# Fitting a minibinder to the biofilm growth-associated repressor

The binder covers a patch of strands and loops, bordered by helices, on the bacterial biofilm growth-associated repressor. This surface offers acidic and polar side chains, backbone groups and a proline.

Target sequence: MAKPQNSKTPSAPQPTKPPGTVQDFAEAAECLKTLAHPVRLRIVQMLLHGRYTVGELAQDSGIPDNVGSEHLRLLQRCGFLNSEREGRKVYYQIAEPHLEQLMGCIEGRFLKGDA

Starting minibinder, 94 residues: MSDLEELRMIARFYERSIANYGDRKIEESNASNYVRSINRTIERFIDSEDPEAQELLARLLRLADEAIEKSSEKVREKFAKKQRELEERLKEKQ

Modelled complex:
């Protein structure tokens, strides 16, 4: 027969669950899916280190300007970038403060060895 | 990173981002993103007992209100209820 009431010293209590539910991750998952593209990761990396036009970002990845614009709009939709018009040009800038740390982790794991 | 270090980083980021507009308007979608992201940060840390954290949250609320003021009445109406709620909750921590 099992011991009464589990034992005098109860087993370690189950850890409390962290706050949140699966539904709370729906937006985060969509934003992470948006980052999960080599061109978009490179765009974020470049914008963390400098100021570039749509054309310059597209040229860096060897893609047409309209394809580059689509990538930028996707990043903007998730709140990672904002756009501002200056004269006849549109510039994008980082809008999410945690992106620098996230990119640092990605670069550290996948790109940086001894640089 | 500690919670306090994270709050300091976030506050510096939004202070710079919003100040860079000077007297220019913030487009409605950009302002909404600022306010939404700032409010999410406030919600996340609002129960902190650290007095510096509470000061940083009050600063963040003022930055969200500044982004609203630099934008439009439509953005103000969109966030009016939420901003009042957060202001009252932060006063209760005083």
């Amino acid at each position: 027969m099992a011991k009464p009431q589990n034992s005098k010293t109860p087993s370690a209590p189950q850890p409390t669950k962290p706050p949140g539910t699966v539904q709370d991750f729906a937006e985060a998952a969509e934003c992470l899916k948006t980052l999960a593209h080599p061109v978009r990761l490179r765009i974020v990396q470049m914008l963390l280190h400098g100021r570039y036009t749509v054309g310059e970002l597209a040229q860096d990845s060897g893609i047409p300007d309209n394809v580059g614009s689509e990538h930028l709009r996707l990043l903007q939709r998730c709140g990672f970038l904002n756009s501002e018009r200056e004269g006849r040009k549109v510039y994008y800038q980082i809008a999410e403060p945690h992106l620098e740390q996230l990119m640092g982790c990605i670069e550290g794991r996948f790109l940086k060895g001894d640089a | 990173m500690s919670d306090l270090e994270e709050l300091r980083m976030i506050a510096r980021f939004y202070e710079r981002s919003i100040a860079n507009y000077g007297d220019r308007k913030i487009e409605e979608s950009n302002a909404s993103n600022y306010v939404r992201s700032i409010n999410r940060t406030i919600e996340r840390f609002i129960d902190s007992e650290d007095p510096e954290a509470q000061e940083l949250l009050a600063r963040l609320l003022r930055l969200a209100d500044e982004a609203i003021e630099k934008s439009s009445e439509k953005v103000r109406e969109k966030f009016a209820k939420k901003q009042r709620e957060l202001e009252e909750r932060l006063k209760e921590k005083q």

All structures and binding outcomes described here come from computation, and none from experiment.

At the start, the binder's first helix lies over target residues I94 to H98. The far end of that helix, the following loop and the second helix meet the target strand from N82 to E84. Each variant mutates the baseline, the best binder so far, and is compared with it.

## 1. E6I

What happens when E6I puts isoleucine in the first helix?

Prediction: The variant is inferior by the score and is set aside. Binder E6 hydrogen-bonds to target H98, which an isoleucine side chain cannot do. That loss is a plausible cause, although the variant cannot be placed reliably on the target.

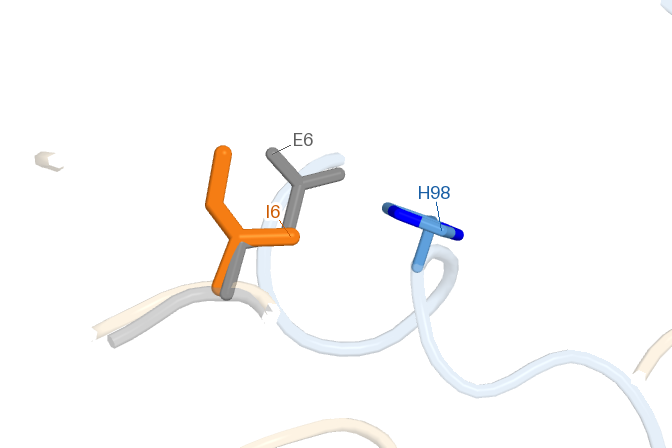
E6I beside target H98, with the old side chain gray, the new one orange and the target's residues blue. These views use one predicted model apiece and draw its polar contacts as dashes; the text counts only contacts that most of the models share.

## 2. M9Q and N30V

How do M9Q and N30V fare together?

Prediction: They come out far behind, with no dependable binding position. In the baseline, binder M9 rests on target P97, while binder N30 touches target N82 and hydrogen-bonds to E84 and the S83 backbone. Glutamine makes a nonpolar contact polar and valine removes a polar group, so either could be responsible.

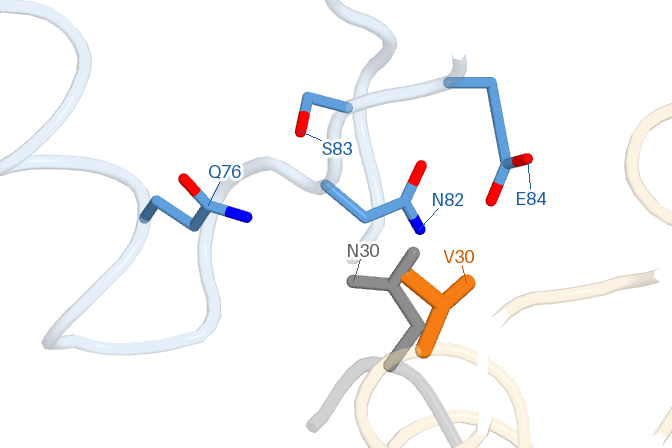
N30V with target Q76, N82, S83 and E84.

## 3. F13Y

What does the hydroxyl added by F13Y do?

Prediction: It is predicted to be very harmful. Binder F13, in the first helix, nestles against target I94, A95, E96 and P97. The site may have no room for an extra polar group, but the variant's placement is too uncertain to tell.

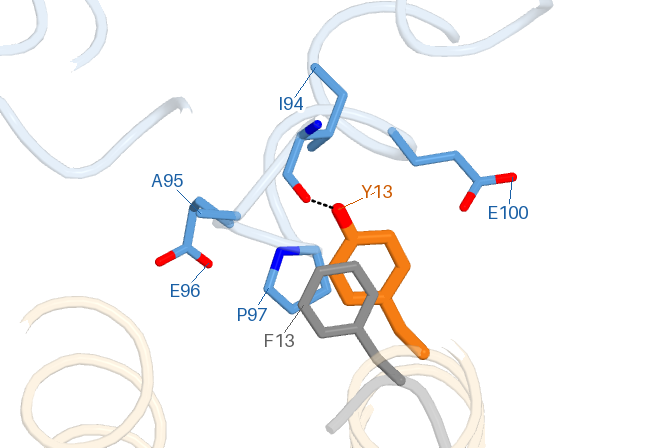
F13Y with target I94 to P97 and E100.

## 4. N30Y

How does N30Y, an aromatic ring in the second helix, compare?

Prediction: It is far inferior by the score, and no trustworthy complex emerges. Binder N30 bonds directly to the target strand's backbone, so the much larger tyrosine probably prevents that close approach.

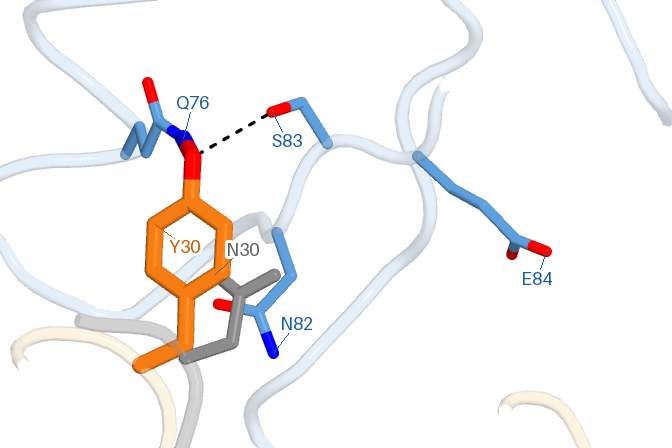
N30Y near target Q76 and N82 to E84.

## 5. F13N

What if F13N trades the ring for a small amide?

Prediction: The mutation is predicted to be strongly deleterious, leaving the binding arrangement unresolved. Asparagine likely cannot replace the broad nonpolar face that phenylalanine lays against target I94 to P97.

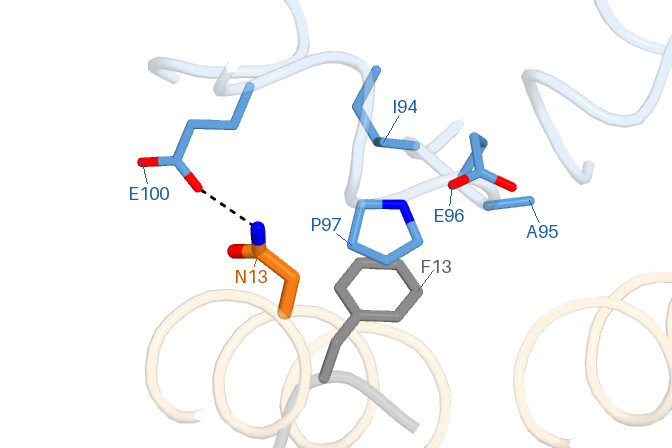
F13N with target I94 to P97 and E100.

## 6. I10N and Y34H

What follows from I10N in the first helix and Y34H in the second?

Prediction: The pair comes out far behind. Binder I10 lies against target P97 and H98, and binder Y34 hydrogen-bonds to target N82. Asparagine may spoil the packing, or the shorter histidine may miss its partner; with both changed and no reliable placement, the cause stays open.

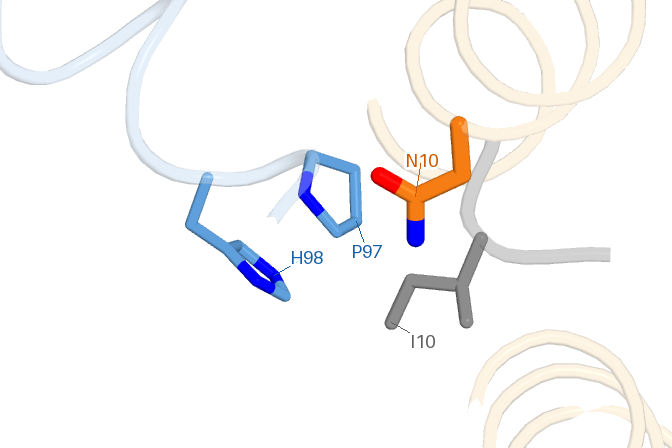
I10N beside target P97 and H98.

## 7. F13W and E27G

How does the binder respond to F13W with E27G?

Prediction: It is far inferior by the score and has no well-defined position on the target. Glycine removes binder E27's negative charge from beside target E84, but also loosens the binder's loop. Tryptophan enlarges the ring facing target I94 to P97. This variant cannot separate those effects.

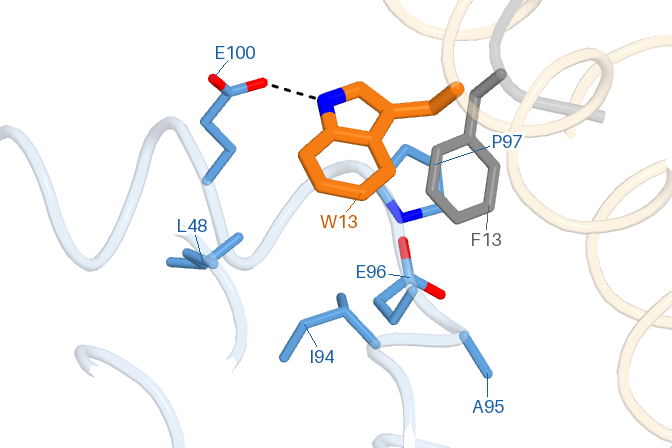
F13W with target L48, I94 to P97 and E100.

## 8. Y21N and R40N

What is the effect of two new asparagines, Y21N and R40N?

Prediction: Together they are predicted to be very harmful, and the complex becomes uncertain. Binder Y21, in the first helix, leans on and hydrogen-bonds to target E84, whereas binder R40, in the second, has no consistent partner. Asparagine may be too short to reach E84, though neither mutation is tested alone.

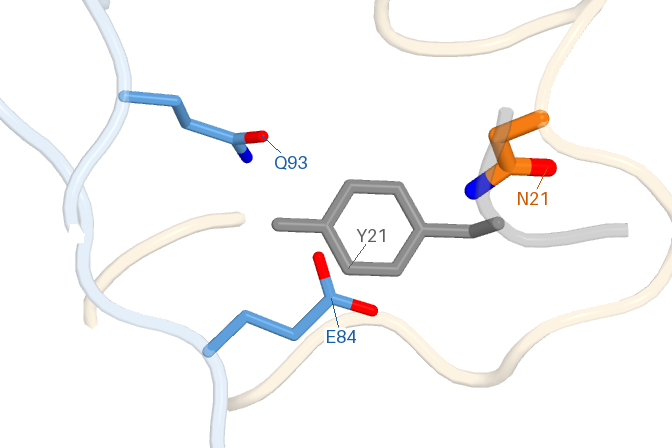
Y21N with target E84 and Q93.

## 9. F13W

What does F13W do by itself?

Prediction: It comes out far behind, again without a credible placement. Tryptophan alone is therefore enough to cause a large loss, perhaps because its double ring fits poorly where phenylalanine meets target I94 to P97.

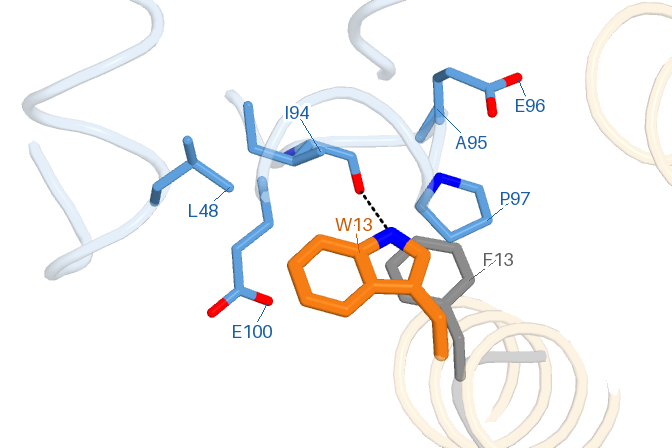
F13W alone, with target L48, I94 to P97 and E100.

## 10. Y21R and S37K

What happens when Y21R and S37K add positive charges?

Prediction: The pair is predicted to be beneficial, and both mutations enter the baseline. Binder R21 forms a salt bridge with target E84 in place of tyrosine's hydrogen bond and packing. In the second helix, where binder S37 has no regular contact, K37 makes a salt bridge with target E96 and hydrogen-bonds to the G79 and A95 backbones. Charge complementarity likely explains the joint gain.

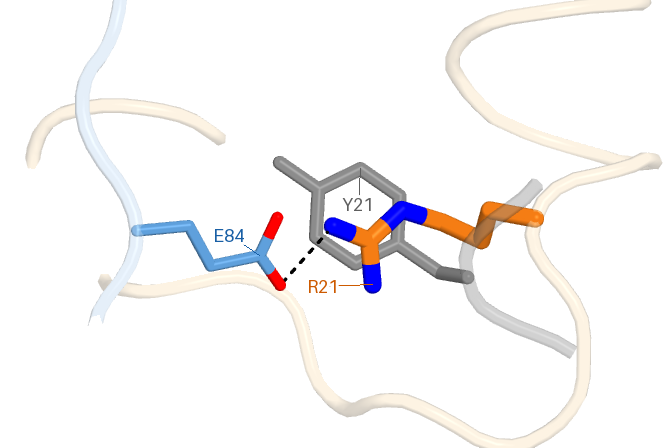
Y21R beside target E84, with the old binder laid onto the new pose.

## 11. F13I and Y14F

How do the neighboring nonpolar substitutions F13I and Y14F perform?

Prediction: The variant is far inferior by the score. Binder F14 touches target P97 as tyrosine does, while binder I13 meets target P97 and E100 but gives up I94, A95 and E96. New contacts appear, from binder M9 and R12 to target E100 and from binder R16 to the target L47 backbone. They suggest a shifted helix that fails to make up for the lost packing.

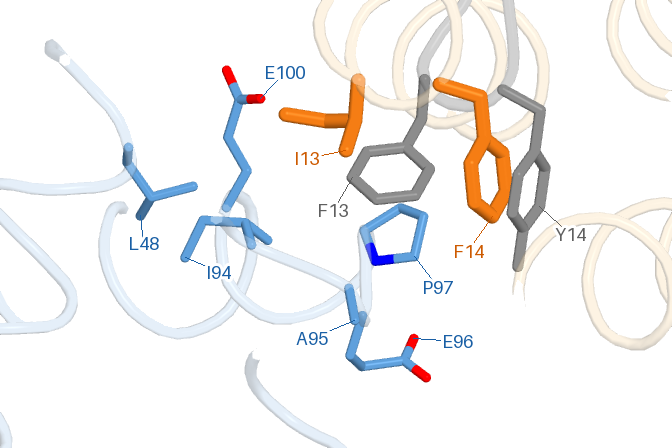
F13I and Y14F with target L48, I94 to P97 and E100.

## 12. I10V

What does trimming one carbon with I10V change?

Prediction: The mutation is predicted to be roughly neutral, and the baseline keeps isoleucine. Binder V10 retains target P97 but loses H98, while binder N33 gains a hydrogen bond to target N82. A slightly smaller nonpolar side chain seems acceptable here.

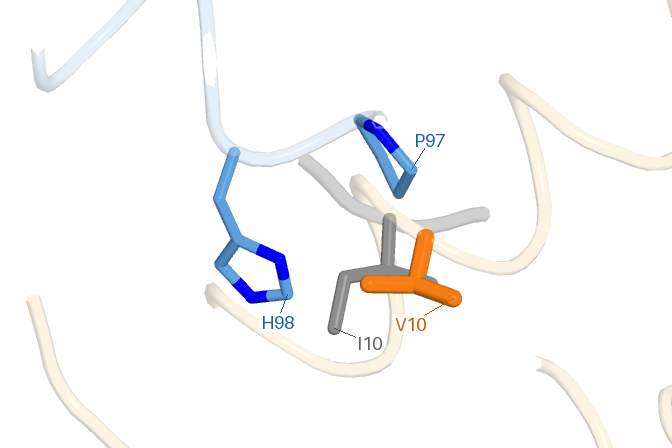
I10V beside target P97 and H98.

## 13. N30S and R76A

Where do N30S and R76A leave the design?

Prediction: It comes out ahead, and both mutations are carried forward. Binder S30 keeps asparagine's contacts with target N82 and S83 and adds a backbone hydrogen bond to N82. Binder E27 now hydrogen-bonds to target S83, and binder N33 to target N82 and the G79 backbone. Binder M9, R24 and K37 lose contacts with target H98, E86 and A95, respectively.

Serine's small size may let the helix settle against the strand. Binder position 76, in the fourth helix, has no persistent target contact before or after, but its contribution cannot be excluded.

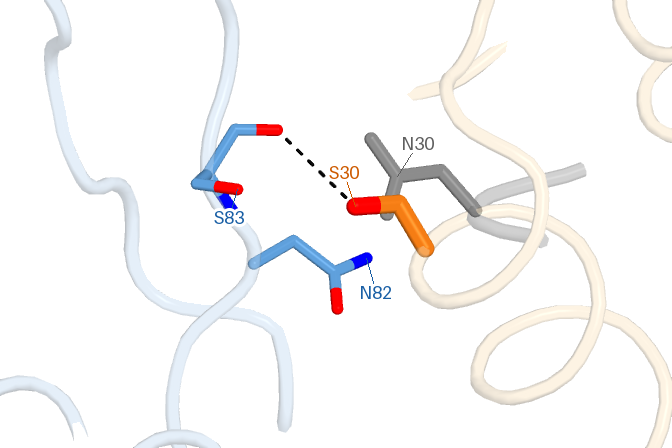
N30S with target N82 and S83.

## 14. R24K

What comes of R24K, which swaps one positive loop residue for another?

Prediction: It is superior by the score and joins the baseline. The salt bridge from binder position 24 moves from target E84 to E86, while binder Y34 loses its hydrogen bond to target N82. Since binder R21 already pairs with E84, giving each positive charge its own partner may account for the gain.

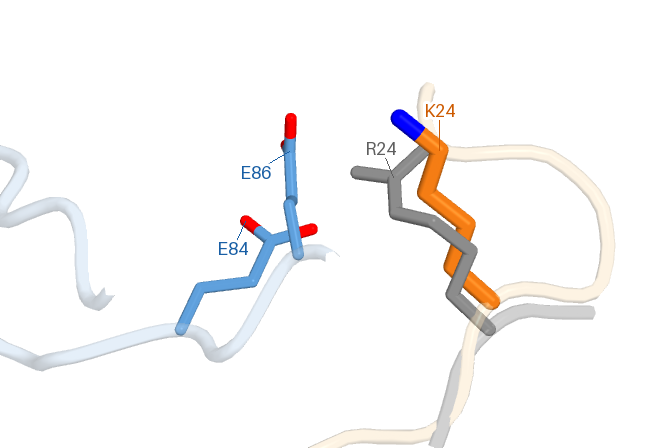
R24K with target E84 and E86.

## 15. K37N

How does K37N affect the interface?

Prediction: It is predicted to be strongly deleterious, so lysine stays. Binder K37 lies against target G79 and forms a salt bridge with E96, whereas N37 only grazes target A95. Binder Y34 also loses its packing against A95. Reach and positive charge probably both matter here.

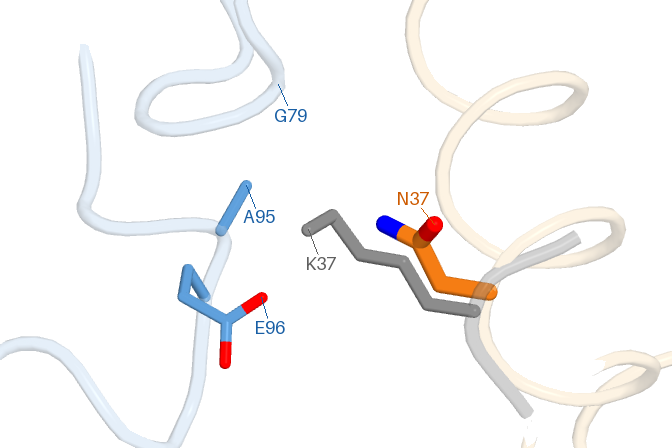
K37N with target G79, A95 and E96.

## 16. F13L and Y14I

What if F13L and Y14I replace adjacent rings with branched side chains?

Prediction: The variant comes out far behind and cannot be positioned with confidence. Both binder rings touch target P97, and F13 also covers target I94 to E96. Nonpolar character alone appears insufficient, although the loss cannot be assigned to one mutation.

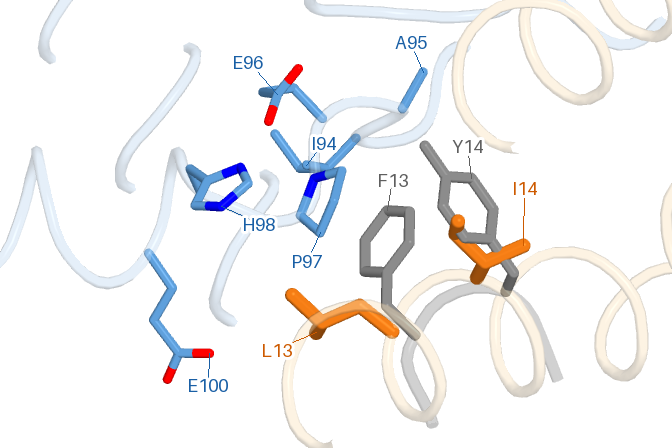
F13L and Y14I with target I94 to H98 and E100, the variant laid onto the earlier design's pose.

## 17. R21Y and N33I

What results from restoring tyrosine with R21Y while adding N33I?

Prediction: The combination is predicted to be very harmful and is dropped. Binder Y21 replaces the salt bridge with packing on target E84 and hydrogen bonds to E84 and Q93. Binder I33, in the second helix, still touches target N82 but loses the hydrogen bonds to it and to G79.

Binder E27 gives up target S83 and sits near the like-charged E84. Binder S30 trades its backbone bond to target N82 for a bond to E84, and binder Y34 leaves target A95. The polar network seems to suffer broadly, from either mutation or both.

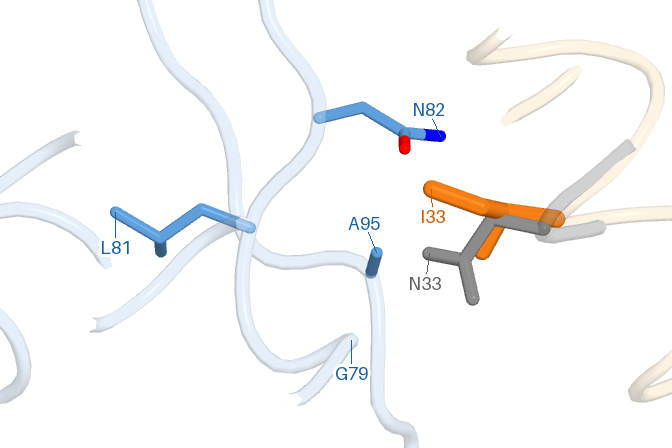
N33I with target G79, L81, N82 and A95.

## The resulting design

The best design is variant 14, carrying Y21R, R24K, N30S, S37K and R76A. It comes out far ahead of the start in the prediction, and its interface is modelled with confidence.

Final sequence: MSDLEELRMIARFYERSIANRGDKKIEESSASNYVRKINRTIERFIDSEDPEAQELLARLLRLADEAIEKSSEKVAEKFAKKQRELEERLKEKQ

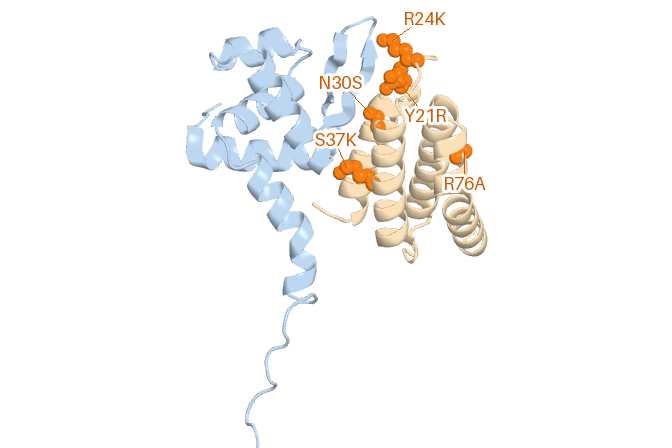
The final complex, with the target pale blue, the binder pale orange and side chains that differ from the start as orange spheres.

## What does this target want from a binder?

Around target P97, the predictions favor close nonpolar packing from binder M9, I10, F13 and Y14, with binder E6 hydrogen-bonding to target H98. Valine is tolerated at binder position 10, but every variant that replaces F13 falls far behind.

Along the target strand, they favor compact polar side chains: serine at binder position 30 and, less directly tested, asparagine at 33, with binder E27 and Y34 adding contacts. Opposite the target's glutamates they favor long positive side chains, with binder R21, K24 and K37 pairing with target E84, E86 and E96, respectively. Binder R40 also pairs with the target's own E27 in the final model.

In the binder, the predictions argue against altering the phenylalanine at 13, putting a bulky ring at 30, placing isoleucine at 6, or exchanging the lysine at 37 for a short, neutral side chain.